# Side-chain replacements in a nanobody against a Colwellia Hpt domain-containing protein

The target is an Hpt domain-containing protein from an unclassified Colwellia.

Target sequence: MEELIDQSIIKQMTTDLGQETCFRLVQLFIDEMTDLHSKLNSAFNSENTNAIGDITHIIKNSAALYGAMQLSDKATEINNRLTIFNQPLVSSDNIILSLMANTLLQYNDKYN

Starting nanobody (VHH), numbered sequentially rather than by an antibody scheme: EVQLVESGGGLVQAGGSLRLSCVASGITISGSFMAWYRQPPGNERDWVATILDDTTSYADSVKGRFTVSRDNAKNTLYLQMNSLEPEDTATYYCWDRKNNIWGQGTLVTVSS

Here is the predicted structure of the unmutated complex.
Amino acid sequence: MEELIDQSIIKQMTTDLGQETCFRLVQLFIDEMTDLHSKLNSAFNSENTNAIGDITHIIKNSAALYGAMQLSDKATEINNRLTIFNQPLVSSDNIILSLMANTLLQYNDKYN
Amino acid sequence: EVQLVESGGGLVQAGGSLRLSCVASGITISGSFMAWYRQPPGNERDWVATILDDTTSYADSVKGRFTVSRDNAKNTLYLQMNSLEPEDTATYYCWDRKNNIWGQGTLVTVSS
């Protein structure tokens, strides 16, 4: 399995804020993204492109902040297609759900 | 009130198998971010396995021997433990990330 976390970003957060604060922020990130995973799954099931656009916008920014660059890149691709290029969902867009789950499990394993 | 109740622990000889159950009440666990941990006698709690939706992850020490699964109809999380070794002796706990709730634990003793 490919590494899904740029750990240098987490190390820099630890240096800047201290271990206790960084740990707490990573836990909040996992919790927020887990909630978004559930909402995104529902939005795909209902083909709600407005919701998918809103959720991927949040994912792209939050994932980048915490070093989940593959997840951020995939969310950006989907968000741009839906909101900037006004193009429909494609079947491979569902891959973001498994990428998101795998990413979150790596954060839980490494920083919980 | 949200509760998690583990069961299925006991005494087993090395090489044997056990299936642990974690029955949830007060919440529906379908799709939830949940995990199994274990605490060997006199030691700190160790991560064993995690599930989010259909995605699973395992500690290296249990890969290929343990399987986490979920039965939505019974609102129950399972841990199938095969090829047990004395080092697997521990109290096993299930954990629900969203509510930060632990069960009371179930003791597994693996004899040589």

All structures and binding effects here are model predictions, so experiments could show something different.

## L52M and D53G

Making L52M and D53G together in CDR2 gives a mutant that scores below the starting design. In that design, which is the first template, Leu52 rests against target Ala101 and Asp53 against target His37. Methionine is longer and more flexible than leucine, while glycine removes a side chain and loosens the backbone. The mutant has no dependable binding pose, so there are no new contacts to interpret.

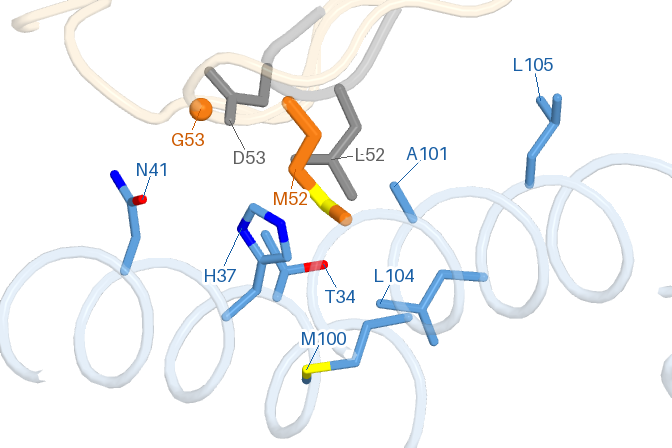
L52M and D53G near target Thr34, His37 and Ala101, with old side chains in gray, new ones in orange and target residues in blue. Only one of the repeated predictions is pictured each time, with dashes for its possible hydrogen bonds; the discussion ignores those that don't recur across predictions.

## F33Q

F33Q, in CDR1, brings a large predicted loss. The template's Phe33 lies against target Thr34 and Leu104, and the glutamine mutant cannot be placed with confidence. A flexible, polar amide is probably a poor substitute for a flat hydrophobic ring on these helical side chains.

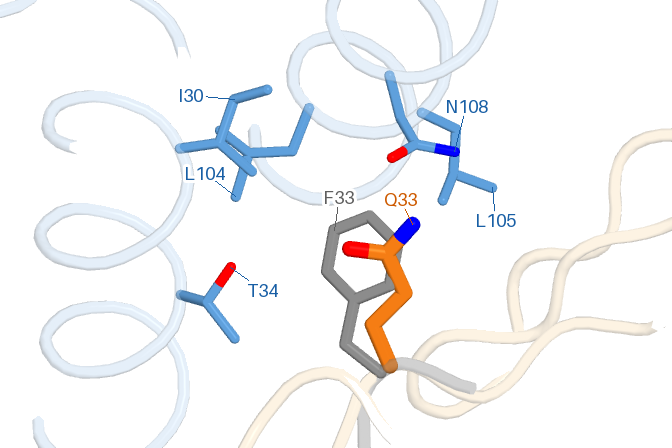
F33Q laid onto the template's pose, near target Ile30, Thr34 and Leu104.

## F33Y

With F33Y, the mutant is far inferior by the score. Tyrosine keeps the ring that meets target Thr34 and Leu104 and adds only a hydroxyl, yet the pose becomes uncertain. That hydroxyl may lack room or a hydrogen-bond partner. Either way, being aromatic is not enough here.

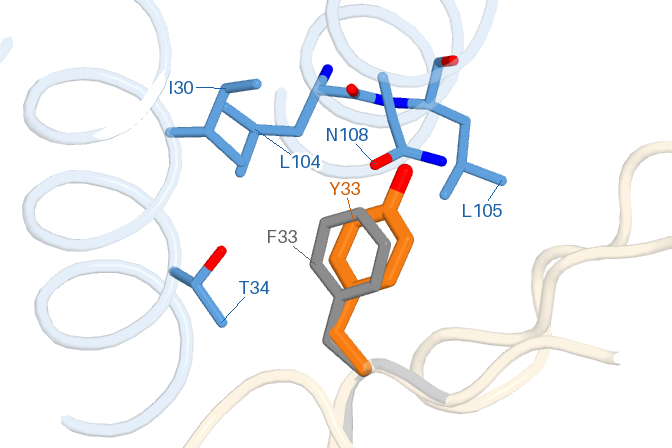
F33Y overlaid on the template's pose, with target Thr34, Leu104 and Asn108.

## T55D and R97L

Combining T55D in CDR2 with R97L in CDR3 leaves the score about level, and the template stays. Thr55 touches target Ala101, whereas Asp55 hydrogen-bonds to target Ser38. Arg97 has an extensive network on the target: a salt bridge with Asp31, hydrogen bonds to Asn108 and to Gln27, including its backbone, and contact with Ile30. Leu97 instead sits against target Ile30, Thr34 and Leu104, with a backbone hydrogen bond to Asn108.

Hydrophobic contact may be compensating for the lost polar network. However, the nanobody docks differently and two residues change, so this does not show that leucine can replace arginine in the original pose.

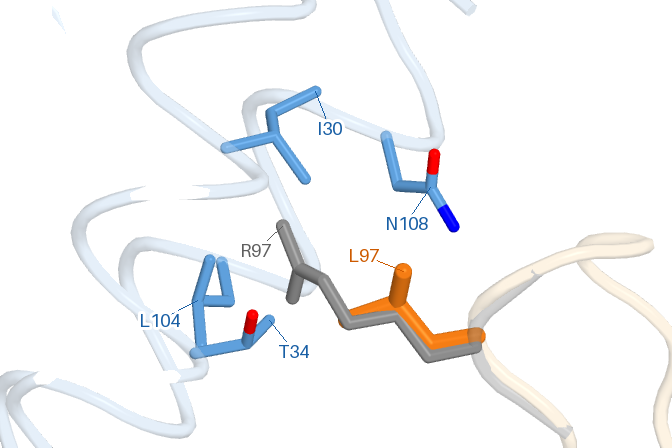
R97L with the old binder laid onto the new pose, near target Ile30, Thr34, Leu104 and Asn108.

## F33H and R97F

The mutant carrying F33H and R97F underperforms badly in silico. Histidine puts a smaller, more polar ring where Phe33 meets target Thr34 and Leu104, and phenylalanine cannot reproduce the salt bridge from Arg97 to target Asp31. Either could be costly, but with no reliable pose and both changed at once, their shares are unknown.

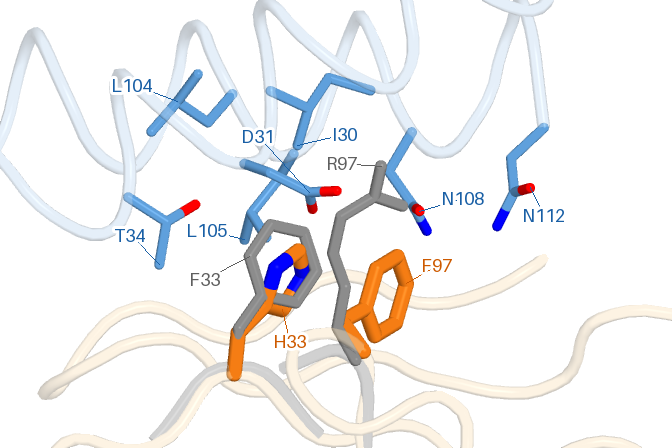
R97F and F33H superimposed on the template's pose, near target Asp31, Thr34 and Leu104.

## R97Y

R97Y alone scores below the template, and its docking is unresolved. Tyrosine can hydrogen-bond, but it has no positive charge for target Asp31. Its rigid ring also seems unlikely to reach both target Gln27 and Asn108 as arginine does.

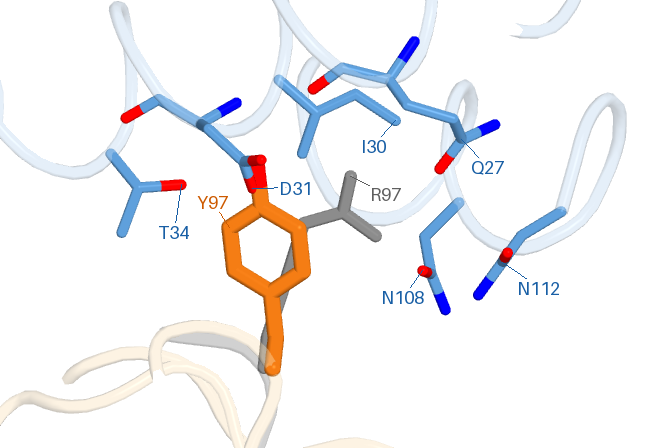
R97Y laid onto the template's pose, beside target Gln27, Asp31 and Asn108.

## T55E and S57W

Pairing T55E with S57W, both in CDR2, produces a predicted loss. In the template, Thr55 touches target Ala101 and Ser57 touches target Leu105. The mutant has no well-defined pose. A longer, charged side chain and a bulky indole could each be hard to fit where small residues approach the helix.

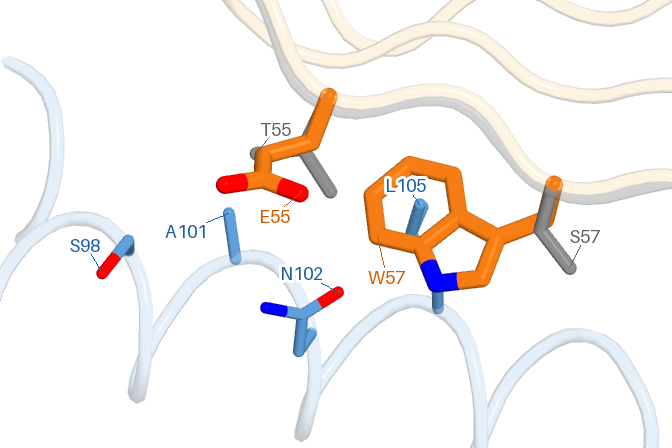
S57W and T55E overlaid on the template's pose, near target Ala101, Asn102 and Leu105.

## D53Q

D53Q is roughly even with the template by the score and is not carried forward. Gln53 leans on target His37 just as Asp53 does, which suggests that the negative charge contributes little to this contact.

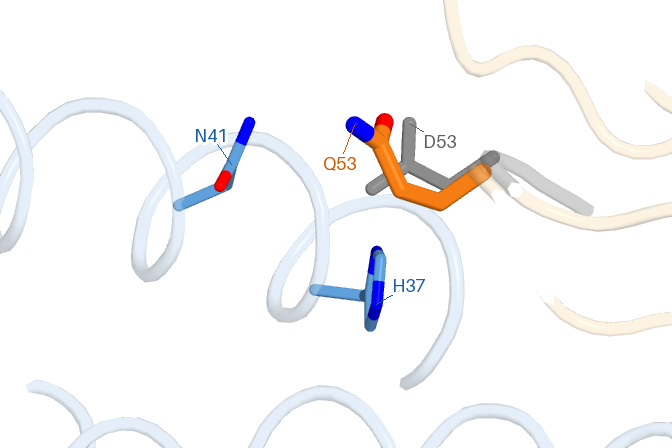
D53Q beside target His37 and Asn41.

## F33V and L52W

Together, F33V and L52W score far below the template. Valine shrinks the side chain facing target Thr34 and Leu104, while tryptophan enlarges the one facing target Ala101, and no trustworthy pose emerges. A gap at one site or crowding at the other is plausible, though this pair cannot distinguish them.

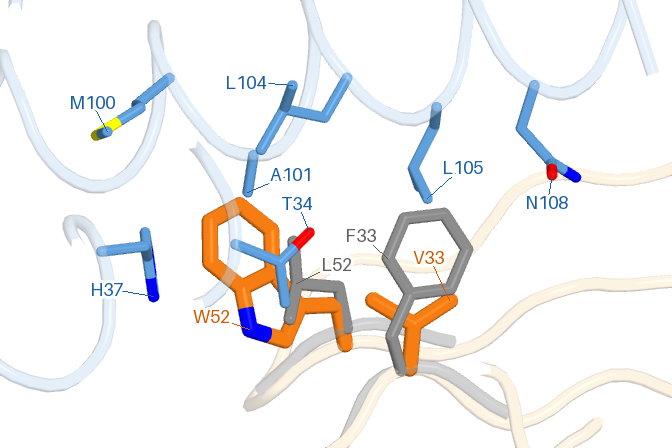
L52W and F33V laid onto the template's pose, near target Thr34, Ala101 and Leu104.

## T50V

T50V, in CDR2, yields a large predicted gain and becomes the template. Both threonine and valine contact target Leu105. They have nearly the same shape, but valine has a methyl in place of the hydroxyl, which probably suits a leucine neighbor better.

The surrounding contacts change too. The nanobody's framework Tyr37 now touches and hydrogen-bonds to target Asp109, and Thr55 gains a hydrogen bond to target His37. Leu52 and Thr55 leave target Ala101, and Asp53 leaves target His37. The benefit may therefore come partly from how the whole interface settles.

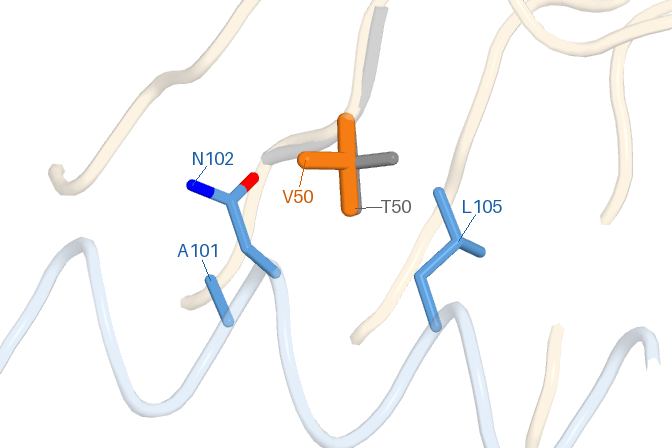
T50V with the old binder laid onto the new pose, near target Ala101, Asn102 and Leu105.

## S57D

On the T50V template, S57D is far inferior by the score. Ser57 now hydrogen-bonds to target Asn102, whereas Asp57 touches target Met1 in a shifted pose. The nanobody's Tyr37 loses target Asp109, and its Trp47 moves from target Leu105 to Asp109. Phe33 picks up target Ile30 and Asn108, evidently without making up the difference. A carboxylate seems unable to take the hydroxyl's place.

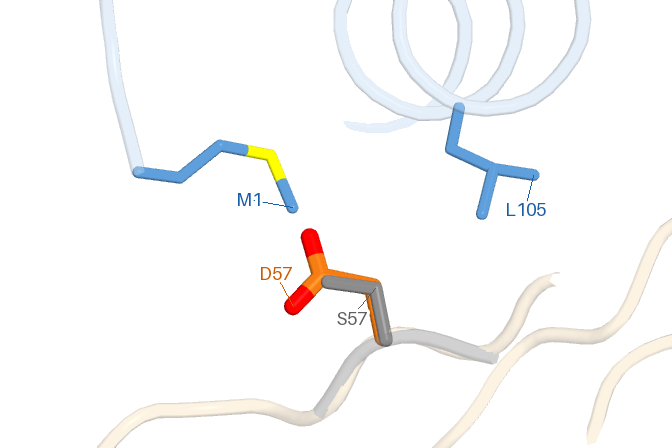
S57D with the old binder laid onto the new pose, near target Met1 and Leu105.

## L52M and D53G with Val50

Applied to the T50V template, L52M and D53G outperform it in silico, and both are carried forward. Here Leu52 contacts target His37, while Met52 extends across target Thr34, His37, Ala101 and Leu104. Asp53 touches target Ser38, while Gly53 makes no lasting contact.

The flexible methionine plausibly fills the space between two target helices, and glycine may help the loop accommodate it, but neither is tested alone. The same pair is a predicted loss with Thr50, so a rejected replacement can be worth revisiting after a neighbor changes.

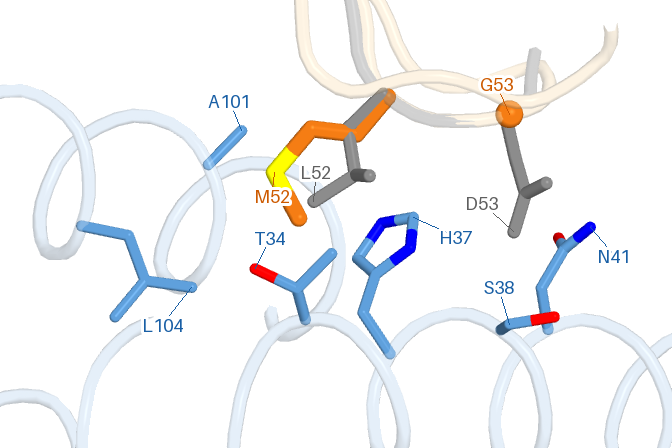
L52M and D53G among target Thr34, His37, Ser38, Ala101 and Leu104.

## S57T

S57T incurs a large predicted loss against the updated template. Thr57 keeps serine's hydrogen bond to target Asn102 and adds close contact with it, while the nanobody's Asp54 gains a hydrogen bond to target Asn41. These contacts do not explain the result, although the extra methyl might strain a tight fit.

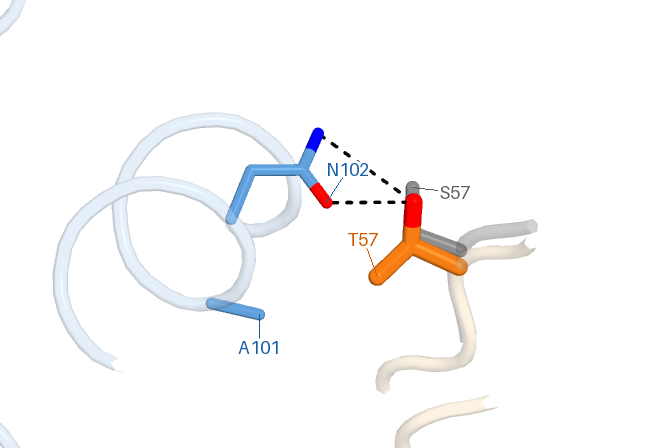
S57T next to target Ala101 and Asn102.

## S57G

The S57G mutant scores far below the template. Glycine removes the hydroxyl available to target Asn102 and makes the backbone more flexible, and the predicted placement is no longer reliable. Small size alone apparently does not satisfy this position.

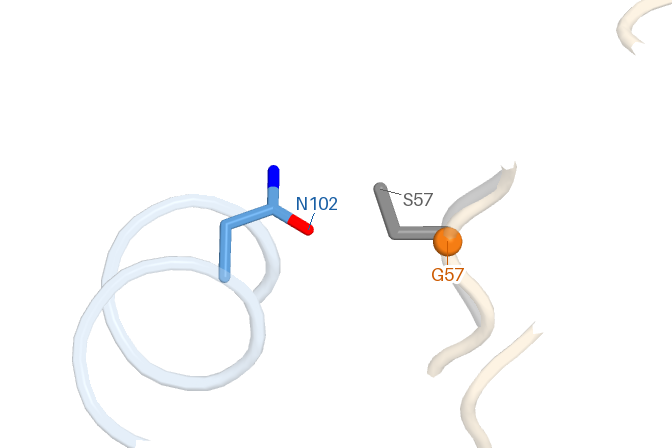
S57G laid onto the template's pose, beside target Asn102.

## T55M and R97V

T55M with R97V underperforms the template by a wide margin in silico. Thr55 hydrogen-bonds to target His37 and rests against target Leu97 and Ser98, while the nanobody's Arg97 still engages target Gln27, Ile30, Asp31 and Asn108. The mutant has no convincing pose. Both replacements remove polar groups that the template uses, so either or both may be responsible.

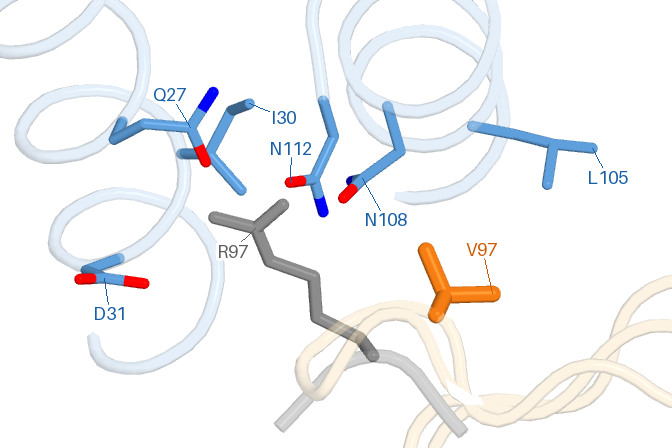
R97V near target Gln27, Ile30, Asp31 and Asn108.

## S57N

For S57N, the result is a large predicted loss. Like serine, asparagine hydrogen-bonds to target Asn102, and it also presses against that residue. The contacts give no clear cause, but as with threonine, keeping the bond with a larger side chain is insufficient.

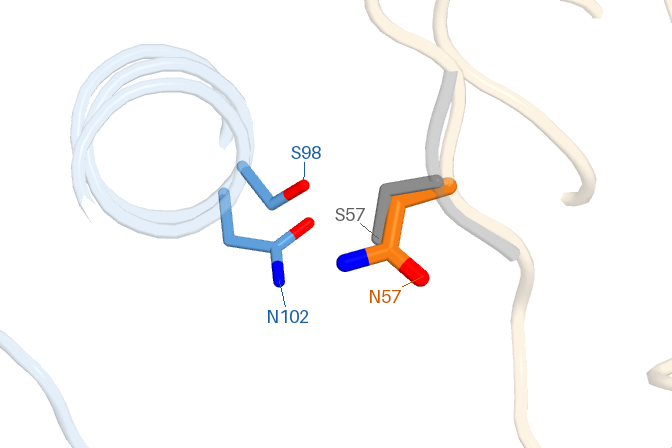
S57N beside target Ser98 and Asn102.

## T56H and S57L

The CDR2 pair T56H and S57L is much inferior by the score. Thr56 only grazes target Ser98, and His56 has no persistent partner. Leu57 trades the hydrogen bond to target Asn102 for nonpolar contact with Ala101 and Asn102.

Elsewhere, Phe33 gains target Ile30 and Asp54 bonds to target Asn41, but Tyr37, Met52 and Thr55 lose packing against target Asp109, Thr34 and Leu97, respectively. The other Ser57 mutants make leucine the likelier cause, though it is not isolated here.

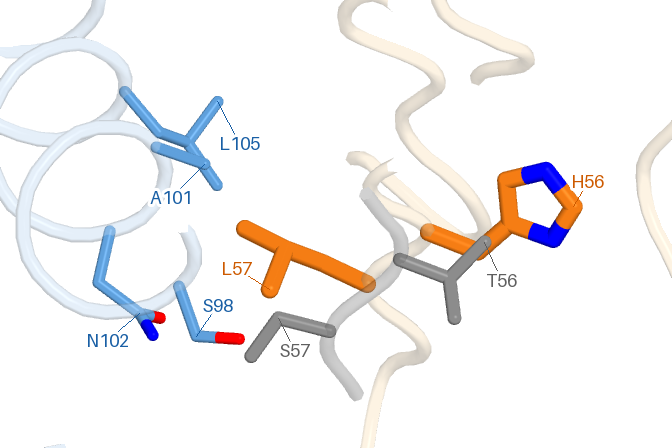
S57L and T56H near target Ser98, Ala101 and Asn102.

## N99G

N99G, in CDR3, scores above the template and is kept. Neither Asn99 nor Gly99 holds a steady contact with the target, and the only new contact is between the nanobody's Phe33 and target Ile30. The effect is presumably indirect: glycine allows backbone angles that may help CDR3 settle near Arg97.

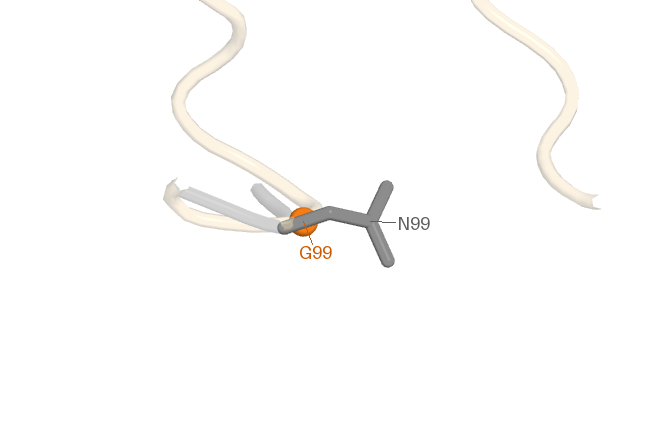
N99G, with no target residue close enough to be drawn.

## The resulting design

The best design overall carries T50V, L52M, D53G and N99G. It scores far above the starting nanobody, and its interface is predicted with confidence.

Final sequence: EVQLVESGGGLVQAGGSLRLSCVASGITISGSFMAWYRQPPGNERDWVAVIMGDTTSYADSVKGRFTVSRDNAKNTLYLQMNSLEPEDTATYYCWDRKGNIWGQGTLVTVSS

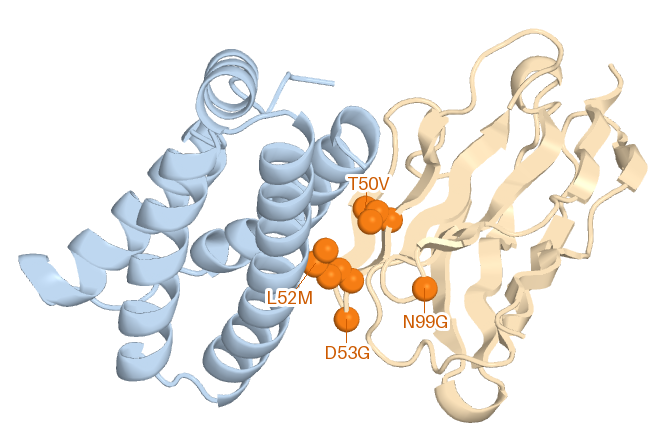
The whole final complex, with the target in pale blue, the binder in pale orange and the side chains that differ from the start as orange spheres.

## What this target wants from a binder

The predictions favor hydrophobic side chains of the right shape at the center of the interface. The nanobody's Phe33 covers target Ile30, Leu104 and Leu105, Val50 meets Leu105, and Met52 spans Thr34, His37, Ala101 and Leu104. Methionine is favored only in the company of Val50 and Gly53. The nanobody's Trp47 adds contact with target Met1 and Leu105, and its Trp95 with target Asn108.

Around that center, the models favor specific polar partners. Arg97 supplies a long, positive side chain for target Asp31, Gln27 and Asn108, and Ser57 a small hydroxyl for target Asn102. The nanobody's Tyr37, Thr55 and Asn100 hydrogen-bond to target Asp109, His37 and Asn112, respectively. Glycine is favored at position 99, away from direct contact.

The predictions argue most strongly against replacing Phe33 or Ser57, even with close relatives such as tyrosine and threonine. They also discourage aromatic residues at position 97, where the only alternative to break even is leucine, paired with Asp55 in a different pose.